The starting design is a 124-residue nanobody, modelled against a largely helical surface of its target, a helix-turn-helix protein from Eubacteriales.

Starting nanobody: EVQLVESGGGVVQPGGSLRLSCAASGFTLSDYVMYWYRQAAGIERELIASIYRFGITLYADSVKGRFTISRDNSENTMYLQMNSLRAEDTGLYYCVKYTNYRQRPNPSSPQFHWGQGTLVTVSS

Target: MKKNILKSERVKNELTQKQVAERLGLSIGAYCDKENGKRKFTVREALLLEDIFNFNIREIFLTK

Co-folded model of the target and the binder:
């Protein structure tokens, strides 16, 4: 499973980590940790990301 | 053609309230993530409120508890209710439509559509 799918989707949408963090109600550091797989997104955050990136929640919050 | 027309700005004293409106045309407002931004003189535009397609809302800490974003899908209109206004709330307020890259009809289409802005002045 590609662990950088989220970064790829963010770049396609021309958004910085700061901009996505703002849209999720997260600090930049928290978002960075979650994007890099160090921490998990909540269900609420995942639903917001589906609107922001238009992606399938399973592809991002997936198993290995 | 996508159009966003803000209204409801004006001059108000500290502690006062205003309700901003954003009339949308050319698209169904509830199909997109919508934002309110503001810009004070000499400062970058600040994202202050978001409403997502499923109705989830988010607010910047600077306005949380004082401002409420909402929409009326039958009128294709978004609102920002601003209460307990402070001098630092003075600025130009923008309605913004966000189109993710998969919603864009082609790569050259804008990802963000901005209204013209409505001016809010909070002064005694």
């Amino acid at each position: 499973m590609k662990k950088n799918i989220l970064k790829s989707e963010r770049v396609k949408n021309e958004l910085t980590q700061k901009q996505v963090a703002e849209r999720l109600g997260l600090s930049i550091g928290a978002y960075c940790d979650k994007e890099n797989g160090k921490r998990k997104f909540t269900v609420r955050e995942a639903l917001l990301l589906e609107d922001i990136f238009n992606f399938n929640i399973r592809e991002i919050f997936l198993t290995k | 053609e996508v159009q966003l027309v803000e209204s409801g700005g004006g001059v108000v004293q500290p502690g006062g309230s205003l309700r901003l409106s954003c009339a949308a045309s050319g698209f169904t407002l509830s199909d997109y993530v919508m934002y309110w931004y503001r810009q004070a003189a000499g400062i970058e535009r600040e994202l202050i409120a978001s409403i997502y397609r499923f109705g989830i809302t988010l607010y910047a800490d600077s306005v949380k508890g004082r401002f409420t974003i909402s929409r009326d899908n039958s009128e294709n209109t978004m609102y920002l209710q601003m209460n307990s206004l402070r001098a630092e709330d003075t600025g130009l307020y923008y309605c913004v439509k966000y189109t993710n890259y998969r919603q864009r009809p082609n790569p050259s289409s804008p990802q963000f559509h901005w209204g013209q802005g409505t001016l809010v002045t909070v002064s005694s």

Residues are numbered sequentially along each chain, without an antibody scheme, and belong to the binder unless assigned to the target. All structures and binding outcomes here are computed, and none has been measured.

In the starting pose, Y35 and Y37 hydrogen-bond to target R23, while V33 rests against target D51. In CDR2, Y52 lies against target L48, D51 and I52, and R53 forms a salt bridge with target D51. CDR3 covers the neighbouring patch, where Y98 and Y101 engage target N13, and R102 and R104 pair with target E9 and E14, respectively.

Each candidate is compared with the parent sequence, meaning the best design so far, and its mutations carry forward only if it improves on that parent.

Which label fits R102L in CDR3: beneficial, detrimental or neutral?

Prediction: Neutral. Leucine keeps contact with target N54 but gives up arginine's salt bridge to target E9 and its hydrogen bonds to the target backbone at F53 and N54. It also removes a positive charge from beside target K12, which may offset those losses.

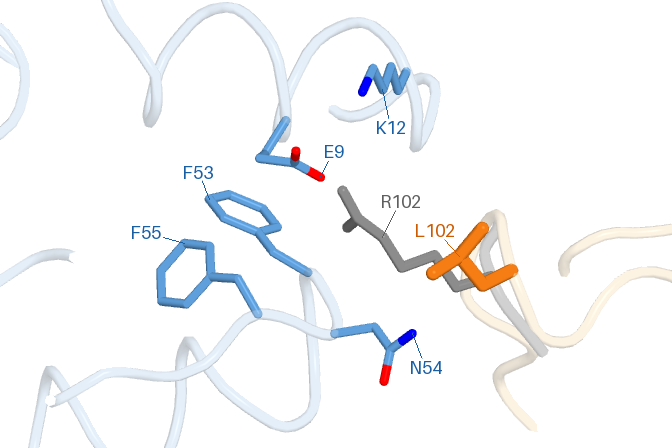
R102L near target E9, K12 and N54, with the old side chain gray, the new one orange and target residues blue. Here and below, any dashes link polar atoms that lie close in one sampled model; only those that persist from model to model count as bonds in the text.

Is Y35W with Y52F bad news for binding?

Prediction: Yes, modelled binding suffers. In the parent sequence, Y35 in CDR1 hydrogen-bonds to target R23, and Y52 bonds to that residue's backbone. The candidate has no reliable pose. Phenylalanine lacks the hydroxyl and tryptophan needs more room, so either could be responsible.

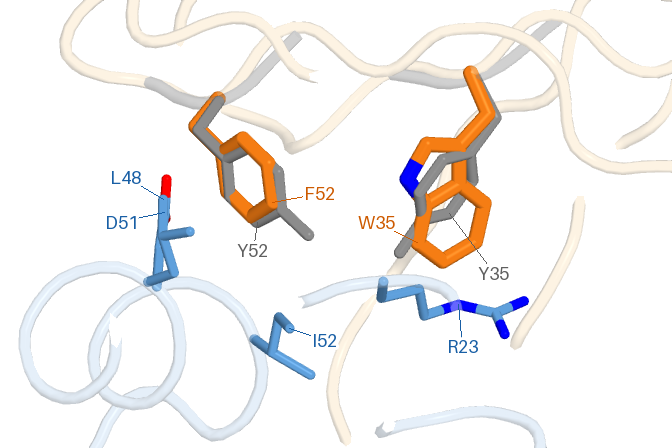
Y35W and Y52F beside target R23, L48, D51 and I52.

Are the CDR3 mutations N100S and F112R harmful or helpful together?

Prediction: Harmful, apparently. N100 hydrogen-bonds to the backbone of target D51, while F112 only grazes target L15 and R23. The new contacts cannot be placed with confidence. Serine may be too short for that bond, or the new arginine may be repelled by target R23.

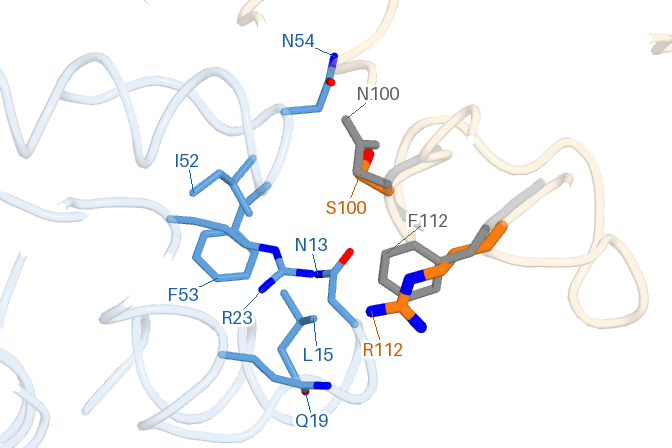
N100S and F112R with target L15, R23, F53 and N54.

Would you call Y52M beneficial, detrimental or neutral?

Prediction: Detrimental. Tyrosine spreads its ring over target L48, D51 and I52 while bonding to the backbone of target R23. No dependable pose emerges for methionine, but a flexible, nonpolar chain probably replaces neither the flat surface nor the hydroxyl.

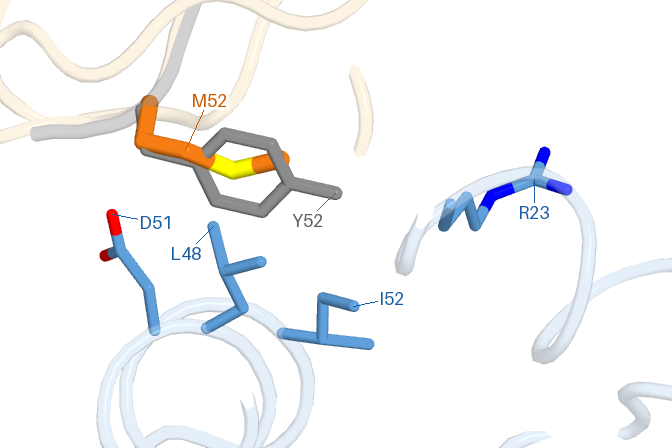
Y52M among target R23, L48, D51 and I52.

Does V33I with Y98R spell trouble for binding?

Prediction: Yes, computed binding suffers badly. In the parent sequence, V33 touches target D51, and Y98 links target N13 to the backbone of target I52 through hydrogen bonds. With the candidate's placement uncertain, the cause could be extra bulk at 33, a charge replacing the ring at 98, or both.

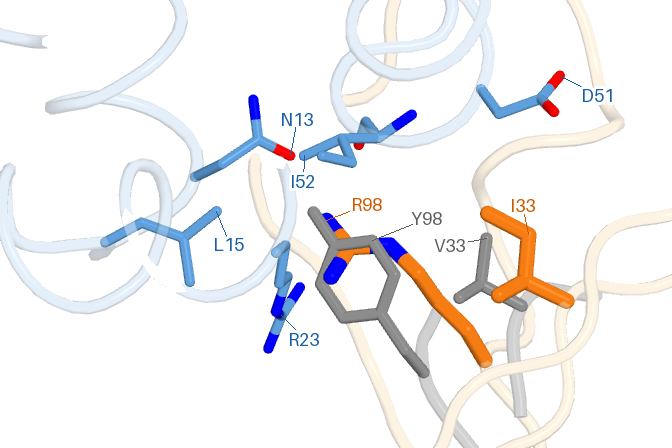
V33I and Y98R near target N13, D51 and I52.

Is N100S with Y101F harmful or helpful?

Prediction: Neither, apparently. Like tyrosine, F101 lies against target K12 and N13 and bonds to the latter through its own backbone, so the hydroxyl looks dispensable. S100 touches target F53 but loses the bond to target D51, and R104 loses its salt bridge. Tolerance of serine here casts suspicion on F112R in the earlier pair, without proving it responsible.

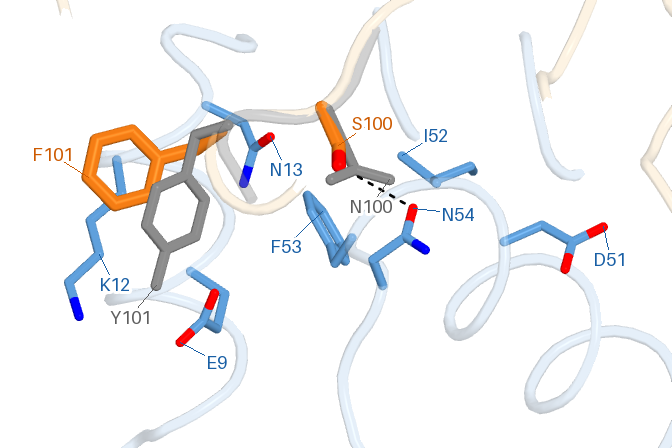
N100S and Y101F beside target K12, N13, D51 and F53.

How would you label Y52I with Y98M: beneficial, detrimental or neutral?

Prediction: Strongly detrimental. Both tyrosines press against target I52 and hydrogen-bond to the target backbone. Their replacements are hydrophobic but have no ring or hydroxyl, and the model finds no convincing pose. Hydrophobicity alone seems insufficient, though the loss cannot be divided between the two sites.

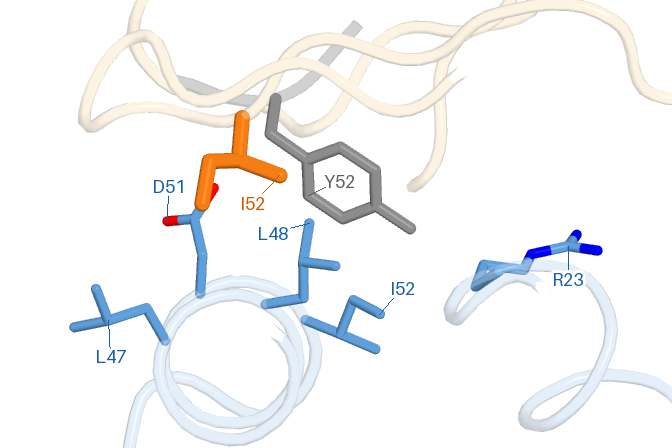
Y52I, one mutation of the pair, near target R23, L48, D51 and I52.

Is Y35H with R102Y bad news for binding?

Prediction: No, good news: predicted binding rises. H35 keeps the hydrogen bond and packing with target R23. Y102 trades the salt bridge for hydrogen bonds to target E9 and K12, and a neutral hydroxyl may suit that mixed-charge patch better than arginine does.

Elsewhere, L47 gains contact with target E22, Y98 with target L15, and F112 with target R23. Neither mutation can take sole credit, and both enter the parent sequence.

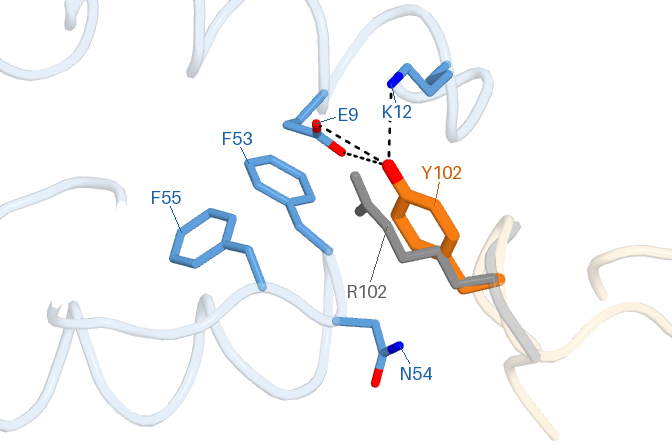
R102Y, one mutation of the pair, beside target E9, K12 and N54.

On this new parent, is Y52M harmful or helpful?

Prediction: Very harmful, apparently. Y52 still spans target R23, L48, D51 and I52, and methionine again yields no trustworthy pose. The changes at 35 and 102 do not seem to ease the dependence on this tyrosine.

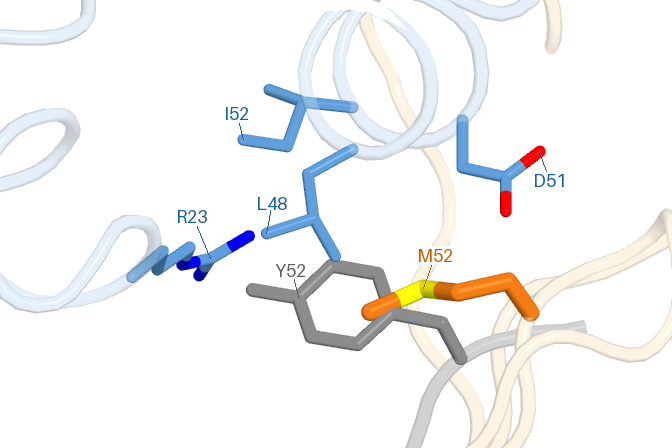
Y52M in the updated parent, with target R23, L48, D51 and I52.

Is R53H with Y98T beneficial, detrimental or neutral?

Prediction: Detrimental, by a wide margin. R53 pairs with the negative charge of target D51, which a mostly uncharged histidine is unlikely to do as well. Threonine is probably too short to cover target N13, L15 and I52 as Y98 does. The pose is unresolved, so either loss could dominate.

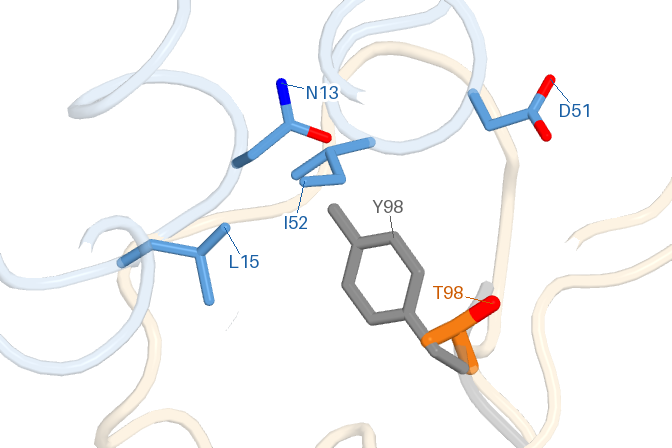
Y98T laid onto the parent's pose, near target N13, L15 and I52.

Does L58V in CDR2 hurt binding?

Prediction: No, binding is expected to rise. Leucine sits against target L24 and L48, whereas the shorter valine only brushes them and their neighbours. F112 also loses contact with target L15. These contacts do not explain the gain, but V58 joins the parent sequence.

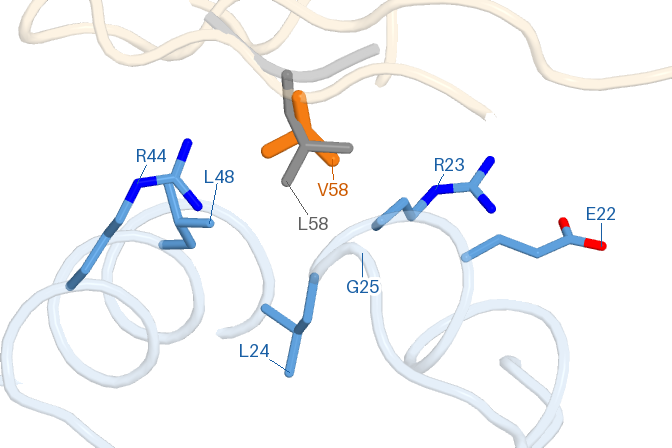
L58V beside target L24, R44 and L48.

Is F54S, also in CDR2, harmful or helpful?

Prediction: Helpful, apparently. Phenylalanine only skims target E50 and D51, and serine stays just within reach of the latter. No new bond accounts for the improvement, although a small polar residue may suit this acidic edge better than an underused hydrophobic ring. S54 carries forward.

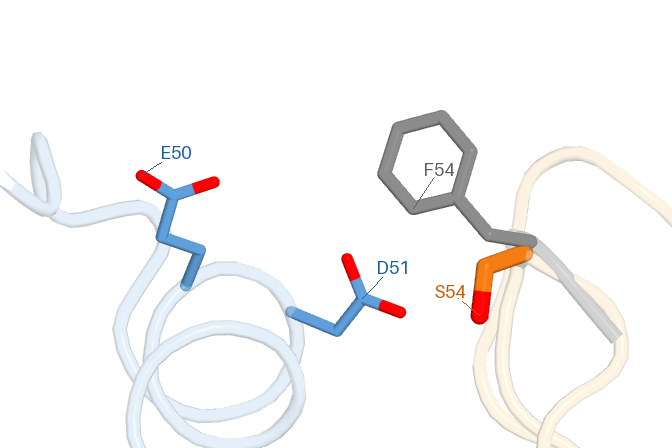
F54S next to target E50 and D51.

Which describes V33Y in CDR1: beneficial, detrimental or neutral?

Prediction: Severely detrimental. Valine rests on target D51, while tyrosine reaches target R23 and I52 instead. R53 gains hydrogen bonds, but H35 loses its packing against target R23, L47 leaves target E22, and N100 loses its bond to target D51. The large ring seems to make its contacts at its neighbours' expense.

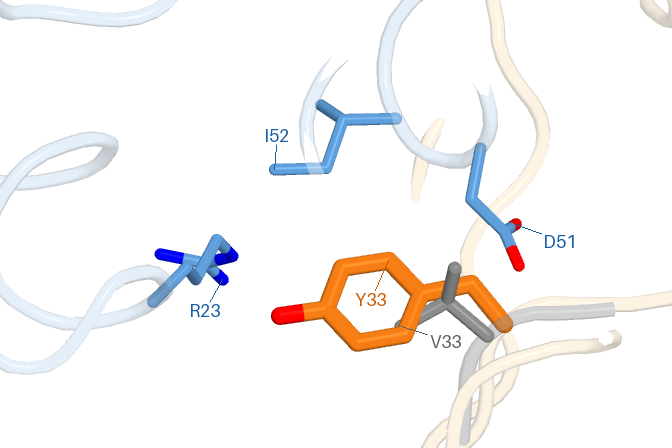
V33Y among target R23, D51 and I52.

Is Y52N bad news for binding?

Prediction: Yes, modelled binding drops sharply. Asparagine can form hydrogen bonds, but it probably cannot reach the backbone of target R23 while covering target L48 and I52 as tyrosine does. There is no reliable pose in which to check this.

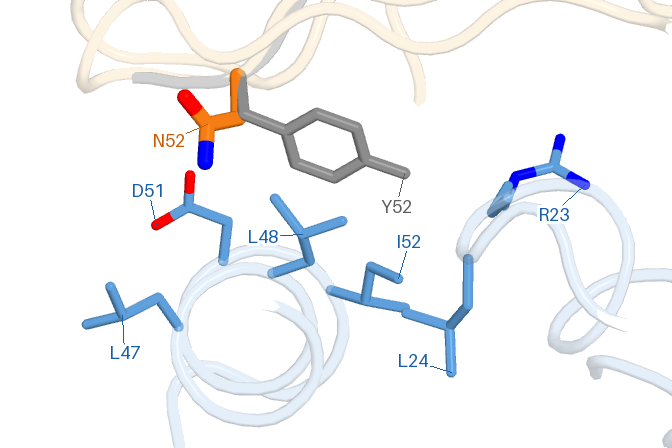
Y52N laid onto the parent's pose, with target R23, L48, D51 and I52.

Does V58W harm or help?

Prediction: It harms greatly, apparently. Valine makes only glancing contact with the target around L24, R44 and L48, and the tryptophan candidate cannot be placed confidently. Since valine also outperforms leucine, limited room is a plausible reading.

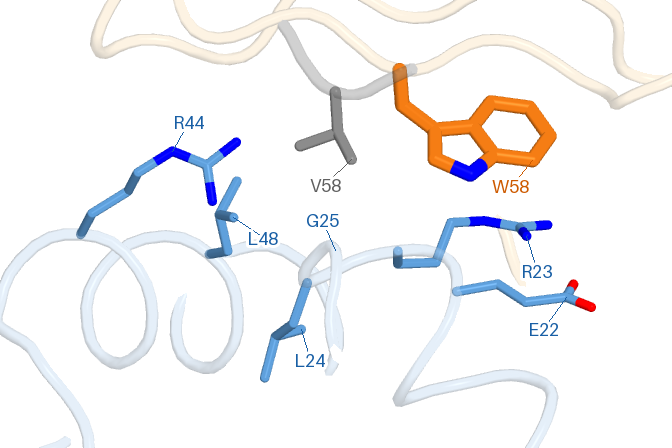
V58W near target L24, R44 and L48.

Would you label Y101R beneficial, detrimental or neutral?

Prediction: Neutral. Arginine preserves the packing against target K12 and N13, along with the backbone hydrogen bond. It adds a salt bridge to target E9, but brings positive charge close to target K12, which loses its bond with Y102. Gain and cost appear to cancel, and Y101 stays.

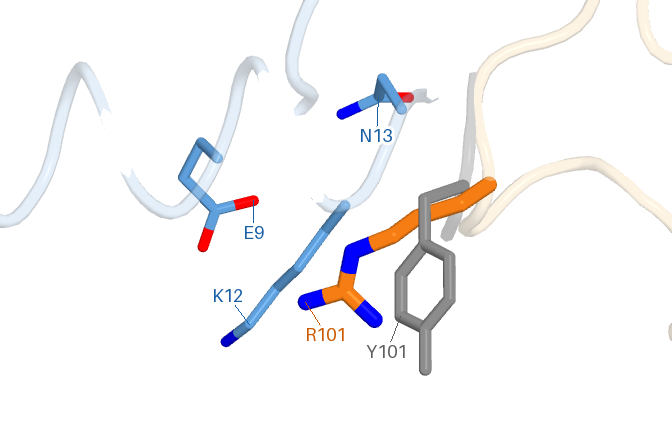
Y101R beside target E9, K12 and N13.

Does V33H mean trouble for binding?

Prediction: Yes, predicted binding falls steeply. Histidine puts a polar ring where compact valine meets target D51, and no credible pose results. Taken with V33Y, this suggests a site too tight for rings.

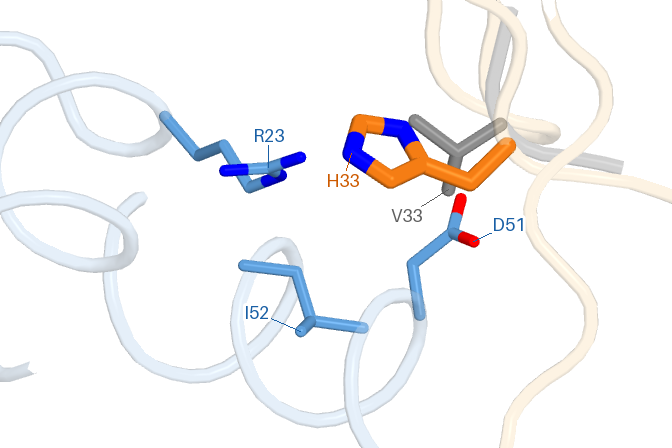
V33H with target R23, D51 and I52.

Is Y98L with Q111S harmful or helpful?

Prediction: Very harmful, apparently. Both parent residues hydrogen-bond to target N13, with Q111 reaching its backbone. The new contacts are uncertain, but leucine has no hydroxyl to offer and serine may fall short. Every candidate lacking Y98 fares much worse, though each carries a second mutation.

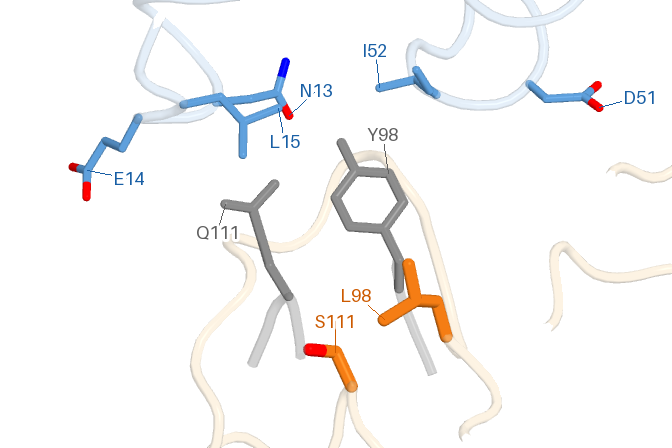
Y98L and Q111S near target N13, L15 and I52.

Is Q111N beneficial, detrimental or neutral?

Prediction: Neutral. The shorter amide keeps glutamine's hydrogen bond to the backbone of target N13, and F112 regains contact with target L15. Either amide seems to serve, and the parent sequence retains Q111.

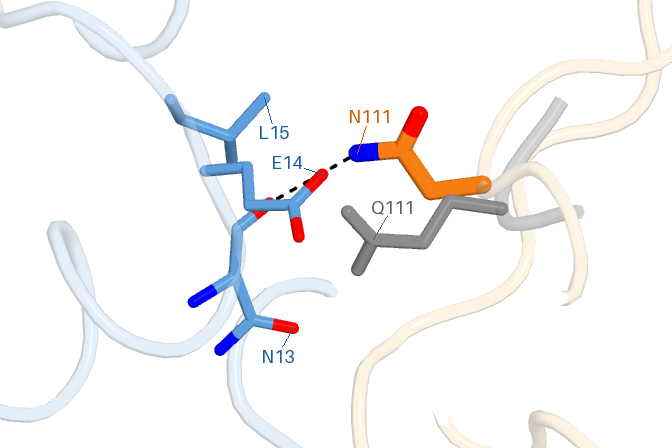
Q111N beside target N13, E14 and L15.

The best design overall carries Y35H, F54S, L58V and R102Y. It is predicted to bind far better than the starting nanobody, with moderate confidence in the modelled interface.

Final sequence: EVQLVESGGGVVQPGGSLRLSCAASGFTLSDYVMHWYRQAAGIERELIASIYRSGITVYADSVKGRFTISRDNSENTMYLQMNSLRAEDTGLYYCVKYTNYYQRPNPSSPQFHWGQGTLVTVSS

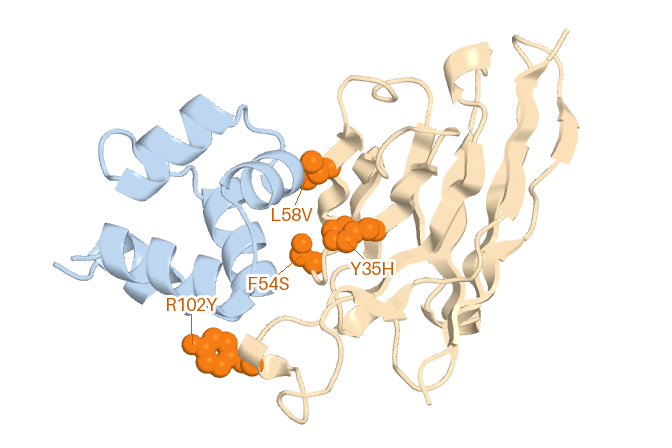
The whole final complex, with the target pale blue, the binder pale orange and the side chains that differ from the start as orange spheres.

Against this target, the predictions favor two tyrosines that combine packing with hydrogen bonding. Y52 covers target L48, D51 and I52 and bonds to the backbone of target R23, while Y98 connects target N13, L15 and I52. The case for Y52 is firmer because single mutations test it. Around them, the favored design holds target R23 with H35 and Y37, and target D51 with V33 and the positive charge of R53.

Beside the opposite charges of target E9 and K12, arginine shows no net advantage. The predictions favor tyrosine at 102, at least when paired with histidine at 35. Position 101, which hydrogen-bonds through its backbone, accepts tyrosine, phenylalanine or arginine, and position 111 accepts either amide.

Elsewhere, the predictions favor small side chains: valine at 33 and 58, and serine at 54 along the target's acidic edge. They argue against rings at those positions, and against trading the central tyrosines for side chains that offer only hydrophobicity or only polarity.